Side-chain substitutions in a minibinder against calmodulin

A phenylalanine on a loop was the most distinctive residue of this site on calmodulin, the calcium-sensing protein, here from Sarcocystidae. Its ring lay beside a hydrophobic surface bordered by charged residues, and a 69-residue helical minibinder was modelled against that surface.

Target sequence: MSSDADIQMAFQDCSEGSKIPAAKVGAAARLAGASPSNGEVAEFAGKMSGGVDLAAFKTFCNATQHKDDDPNDLKELFKAADIGGSGKIGRTAMKNILQGFGEPLTDAEFEAIAKDFLRDNGENVDYAAMMAAIIQS

Starting binder sequence: SRVLTPEEEAIKRRNFRELVQLLMVQDREEVERTVAEAEEHPEVMQAAYDELQSRLAQLGRLILRRLAQ

A model of the two together, with the target as the first chain:
Amino acid sequence: MSSDADIQMAFQDCSEGSKIPAAKVGAAARLAGASPSNGEVAEFAGKMSGGVDLAAFKTFCNATQHKDDDPNDLKELFKAADIGGSGKIGRTAMKNILQGFGEPLTDAEFEAIAKDFLRDNGENVDYAAMMAAIIQS
Amino acid sequence: SRVLTPEEEAIKRRNFRELVQLLMVQDREEVERTVAEAEEHPEVMQAAYDELQSRLAQLGRLILRRLAQ
Repeated sequence: MSSDADIQMAFQDCSEGSKIPAAKVGAAARLAGASPSNGEVAEFAGKMSGGVDLAAFKTFCNATQHKDDDPNDLKELFKAADIGGSGKIGRTAMKNILQGFGEPLTDAEFEAIAKDFLRDNGENVDYAAMMAAIIQS
Repeated sequence: SRVLTPEEEAIKRRNFRELVQLLMVQDREEVERTVAEAEEHPEVMQAAYDELQSRLAQLGRLILRRLAQ
């Protein structure tokens, strides 16, 4: 969740002059603690070719908090795929899930999130640790 | 929210089978049984697919936020 102070700080950090460039608005909103999808970022940025002032940035951050999301709903998501109860699933399986469904991640996004949770010479992902880290951020 | 064409419904059914196979299934027979039960109850299949997609979309948004921090 993002506070007004977080939003103002992210705006200050990402603005160039008095506005955030449209190309940076997604990163700025996420830095502020909002959770926009890539689709929401693209739609908003496409309307803001002249850049994003603070008022528009606050509106976008507040609109993309997704306040009805409950992180506890995610705790059991991968448990069924973890047959042995190891807390891990195959790297390829995790990649297919995260790239094929929901918010399809790019290769770079998948590698970036997975890198700190790779186990067993890179063959498995510690999804329990990964989910705990994602939920607490 | 809109009525799907037959092609769109076929794509959705295939995607549901793949998602069940990736997330919920221990073996091939369980996959086929789960999908067959869902196919006999289209509203159940729709709800299960929408729930899994919603949870994965939520996870994806949180991943993207974490990567930016």

Every structure and every change in binding described here was computed, and none was measured.

In the starting model, that phenylalanine, target F101, touched E18 and L19 of the binder's first helix and Q53 and L56 of its third. The third helix supplied most of the interface. Its L59 and I63 lay against target L98 and neighbouring hydrophobic residues, while its R55 and R61 formed salt bridges with target D73 and D69, respectively. Each mutant was made from the current lead, the best design up to that point, and compared with it.

1. The R55T mutant was predicted to bind the target better. In the binder's third helix, arginine had rested against target D73 and L74. Threonine gave up the salt bridge but still touched both residues and added target L77. Elsewhere, binder Y49 met target F101 and binder R65 gained a hydrogen bond to the backbone of target I134, although binder Q58 lost its bond to the backbone of target D70. A compact side chain may have suited this partly hydrophobic spot better than a long charged one. R55T was carried forward.

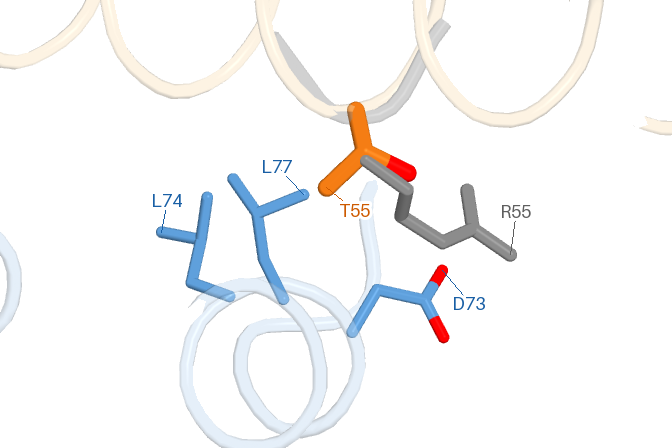
R55T is shown with the old side chain in gray, the new one in orange, and target D73, L74 and L77 in blue. Throughout, dashed lines are the polar contacts of just the one model drawn; some don't hold up in repeat predictions, and the text doesn't count them.

2. The predicted effect of D27N on binding, judged against the current lead, was neutral. This binder loop residue lay against target I83 as either aspartate or asparagine, which suggested that its charge mattered little. The substitution was not kept.

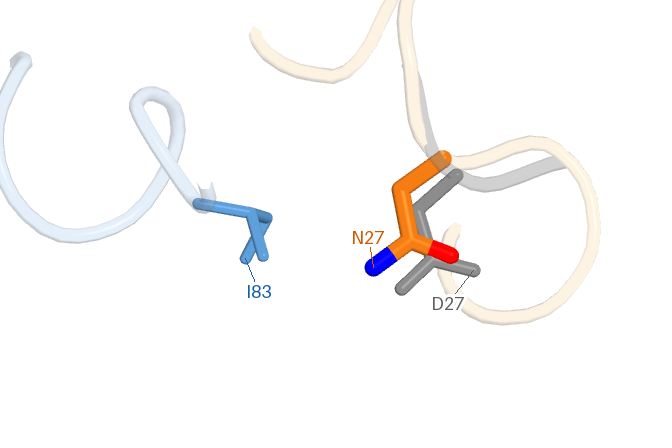
D27N is shown beside target I83.

3. The A57Y substitution seemed to do little for modelled binding. Alanine in the third helix touched target G102, and tyrosine extended the contact to E103, while binder L56 lost touch with target F101. The gain and loss may have offset each other, and alanine stayed.

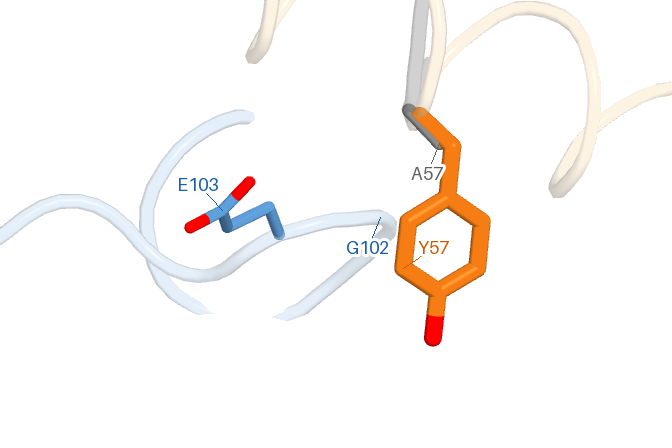
A57Y is shown with target G102 and E103.

4. The expected effect of A57T was that binding became neither stronger nor weaker. Threonine met target G102 just as alanine had. Taken with the tyrosine result, this suggested a position that had room for larger side chains but gained little from them. The current lead was unchanged.

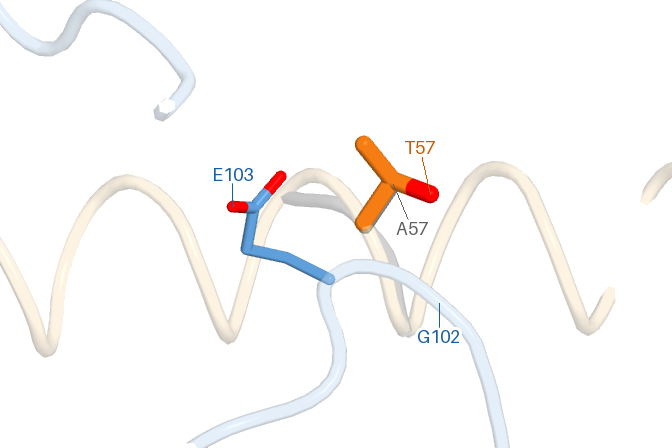
A57T is shown next to target G102 and E103.

5. The complex between the target and the R66Y mutant was predicted to be about as tight as that of the current lead. Near the end of the third helix, arginine had contacted target I113 and I134 and hydrogen-bonded to S137. Tyrosine kept the isoleucine contacts, added target F117 and A133, and bonded to D116 instead. However, binder L59 and R65 each lost some packing, so the richer local contacts may have been paid for elsewhere. Arginine was retained.

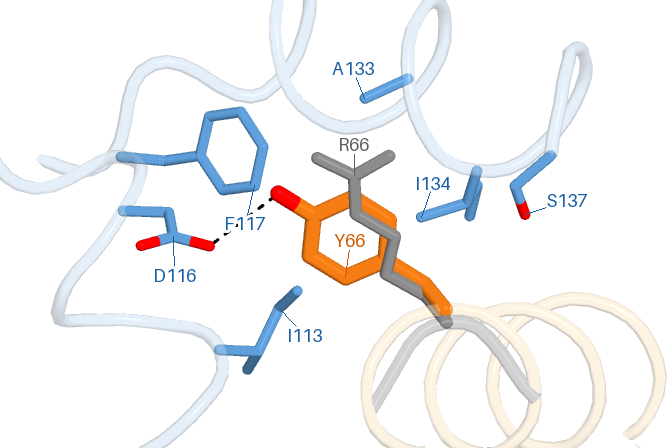
R66Y is shown among target I113, D116, F117, A133, I134 and S137.

6. For L59K, the computed verdict on binding was strongly unfavorable. Leucine had pointed from the third helix into a cluster of target L74, F78, L98 and M131. The mutant could not be placed reliably on the target, so its contacts were unknown. The probable cause was the cost of burying a charge among nonpolar side chains, and leucine stayed.

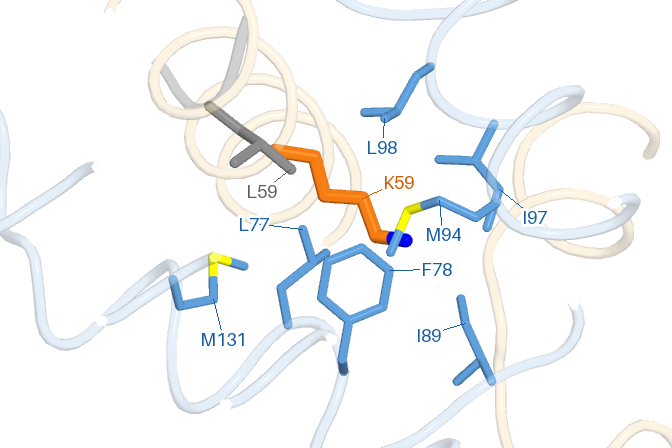
L59K is overlaid on the current lead's pose, with nearby target residues including F78, L98 and M131.

7. The R61I mutant was predicted to bind the target far worse. This third-helix arginine had lain along target S35, P36, S37 and H66 and formed a salt bridge with D69. No dependable bound arrangement emerged with isoleucine. Being short, branched and uncharged, it presumably could neither span those loop residues nor pair with the acid, and it was dropped.

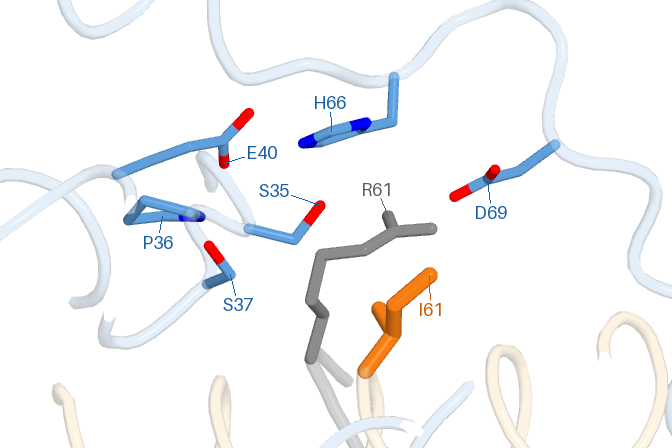
R61I is overlaid on the current lead's pose, with target S35, P36, S37, E40, H66 and D69.

8. The effect of Q53L on predicted binding was a large reduction. Glutamine in the third helix had leaned on target F101 and hydrogen-bonded to the backbone of G102. The mutant's position on the target was uncertain. A leucine side chain cannot make that bond and may have offered too little in exchange, so glutamine remained.

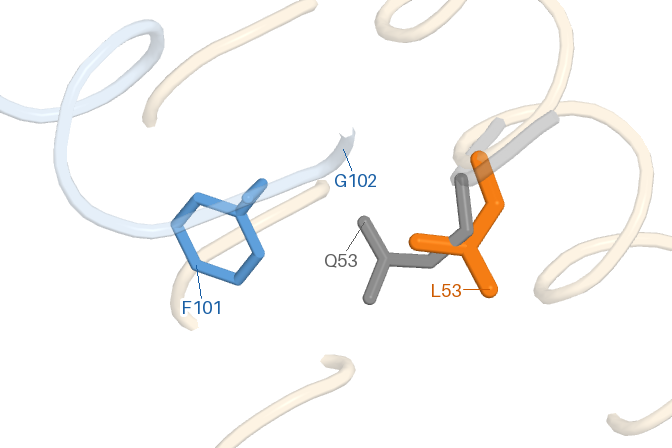
Q53L is overlaid on the current lead's pose, beside target F101 and G102.

9. The I63Y substitution seemed to hurt modelled binding badly. Isoleucine in the third helix had nestled among target L98, L105, I113 and I134, and the tyrosine mutant gave no trustworthy complex. This pocket was probably too tight for the ring, or too nonpolar for its hydroxyl. Isoleucine was kept.

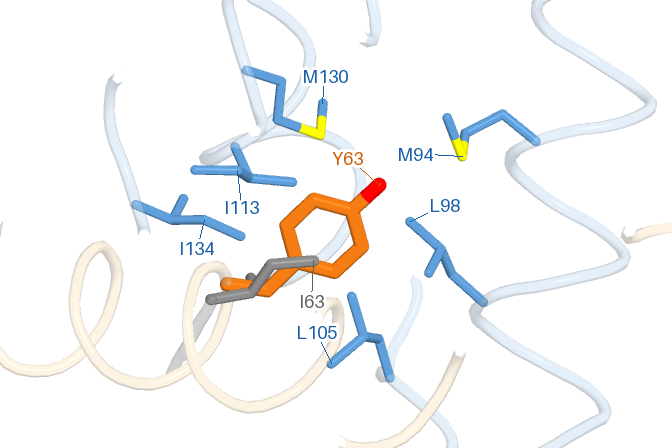
I63Y is overlaid on the current lead's pose, among target M94, L98, L105, I113, M130 and I134.

10. The expected effect of Q53W was to leave binding about as strong as before. Tryptophan lost the hydrogen bond to target G102 but lay against both F101 and G102, and binder Q58 regained its bond to the backbone of target D70. The hydrogen bond at position 53 was therefore dispensable in the model, and its loss alone could not explain Q53L. A broad ring may have compensated where leucine could not. The current lead kept glutamine.

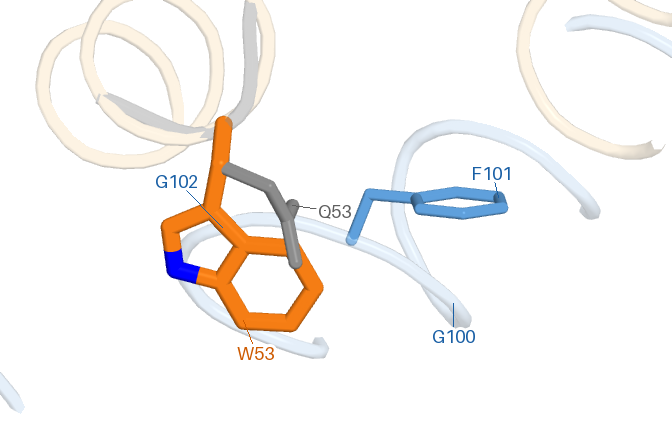
Q53W is shown with target G100, F101 and G102.

11. The complex with the L62R mutant was predicted to be far less tight than that of the current lead. Leucine in the third helix had touched target I134, whereas the arginine mutant found no convincing placement. Its bulky guanidinium group may have been hard to accommodate, though there were no contacts to confirm this. The substitution was discarded.

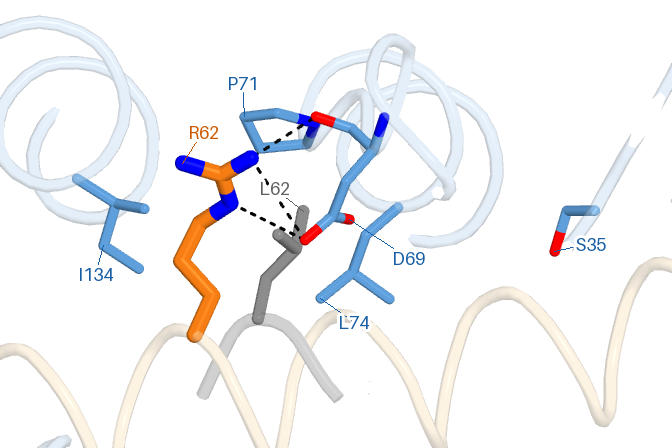
L62R is overlaid on the current lead's pose, with target S35, D69, P71, L74 and I134.

12. For Y49D, the computed verdict on binding was unfavorable. The third-helix tyrosine had rested on target F101, while aspartate made no lasting contact. The binder's first helix also changed partners: E18 and L22 lost packing around target N96, I97 and F101, while K12, R13 and F16 gained it around target L77 and A80. A small acid was plausibly a poor neighbour for the phenylalanine ring, and tyrosine stayed.

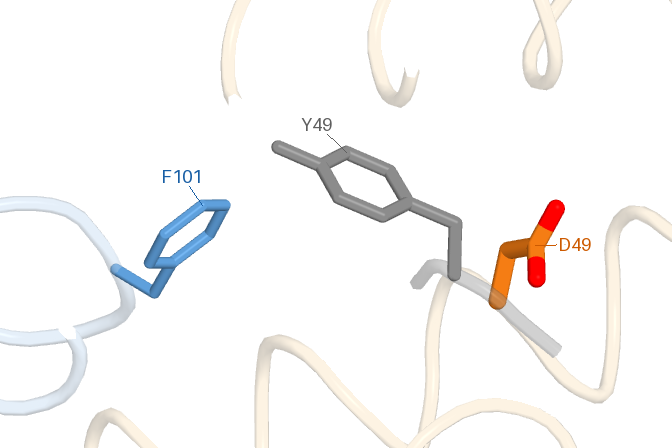
Y49D is shown beside target F101.

13. The L56F mutant was predicted to bind the target better. Phenylalanine touched the same target residues from the third helix as leucine had, namely L77, I97 and F101, and its larger aromatic surface may have filled that space more fully. In the first helix, binder F16 and V20 gained target L77 and binder R17 gained A80, while binder E18 and L19 left F101. The benefit could thus have been local, or partly due to this rearrangement. The current lead became R55T/L56F.

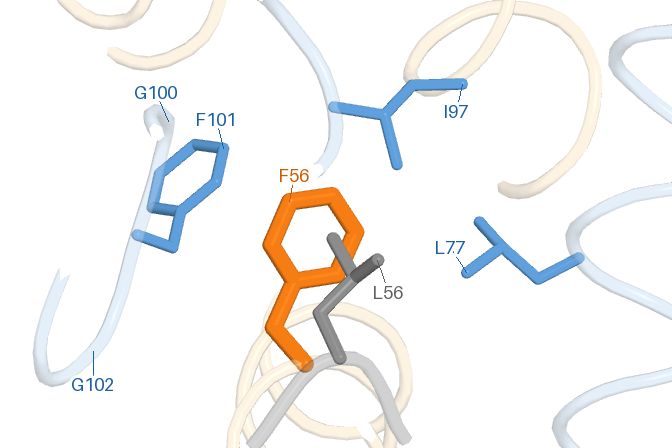
L56F is shown with target L77, I97, G100, F101 and G102.

14. The predicted effect of L52I, judged against the new lead, was neutral. Both isomers touched target F101 from the third helix, so the position of the branch apparently mattered little. Leucine was retained.

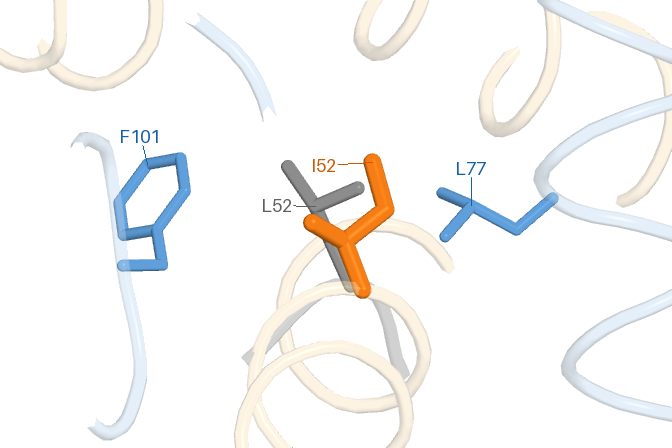
L52I is shown near target L77 and F101.

15. The L62K substitution seemed to leave modelled binding about the same. Lysine preserved the contact with target I134 and added a salt bridge to D69, but it was not carried forward. Positive charge alone was therefore an unlikely explanation for L62R. The slimmer lysine may have fitted where arginine did not, although it was also tested in a lead that had since acquired L56F.

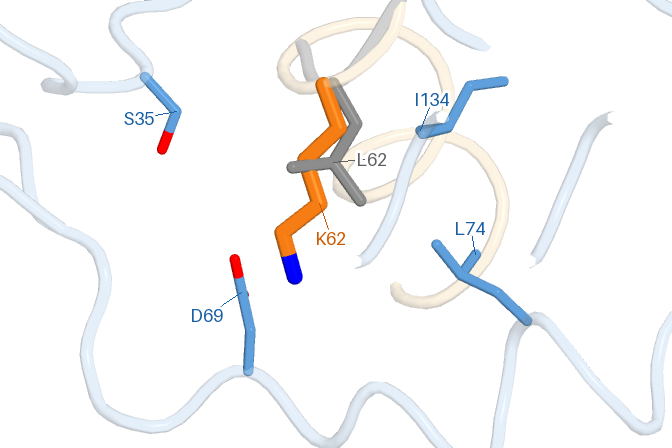
L62K is shown with target S35, D69, L74 and I134.

16. The expected effect of L23A was much stronger binding. In the current lead, this first-helix leucine touched target N96, I97, G100 and F101, whereas alanine touched only F101. With alanine in place, binder Q53 recovered its earlier packing on F101 and its hydrogen bond to the G102 backbone, and binder A57 again met G102, though V20, R65 and R66 of the binder each lost some packing. Leucine may have crowded the target loop, so that trimming it let the third helix settle there. L23A was carried forward.

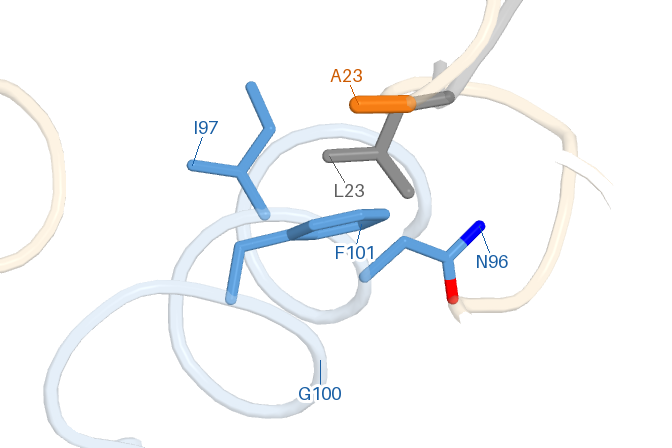
L23A is shown with target N96, I97, G100 and F101.

17. The complex with the D27P mutant was predicted to be about as tight as that of the current lead. By this stage the binder's loop aspartate only grazed target F101, and proline did the same. As with D27N, the position appeared peripheral, and aspartate stayed.

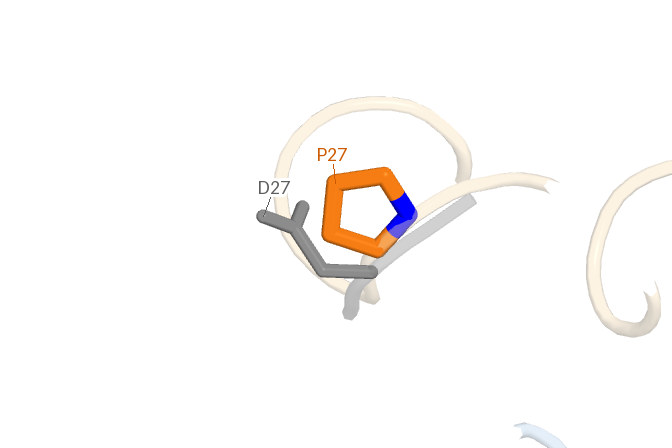
D27P is shown with no target residue close enough to be drawn.

The best design overall was L23A/R55T/L56F. It was predicted to bind far better than the starting design, and its interface was modelled with confidence.

Final binder sequence: SRVLTPEEEAIKRRNFRELVQLAMVQDREEVERTVAEAEEHPEVMQAAYDELQSTFAQLGRLILRRLAQ

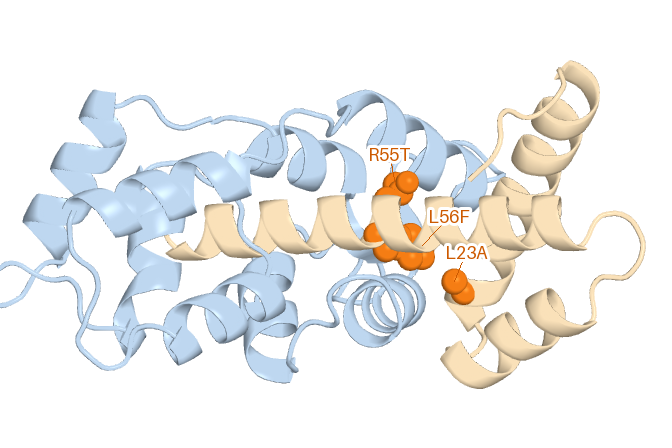
The whole final complex is shown with the target in pale blue, the binder in pale orange, and the side chains that differ from the start as orange spheres.

Taken together, the predictions favored a binder whose third helix carried the interface. That meant aliphatic side chains at 59 and 63 for the hydrophobic surface around target L98, and arginine at 61 to span the target loops and pair with D69. Beside target L77, they preferred compact threonine to arginine at binder position 55, and phenylalanine to leucine at 56. Around target F101, they favored tyrosine at 49, glutamine or tryptophan at 53, and a small alanine at 23 in the first helix.

Binder positions 27, 52, 57 and 66 tolerated the substitutions tried, and 62 accepted leucine or lysine. The predictions argued against a buried charge at 59, a bulky polar ring at 63, a short hydrophobic residue at 61, arginine at 62, an acid at 49, and leucine at either 23 or 53.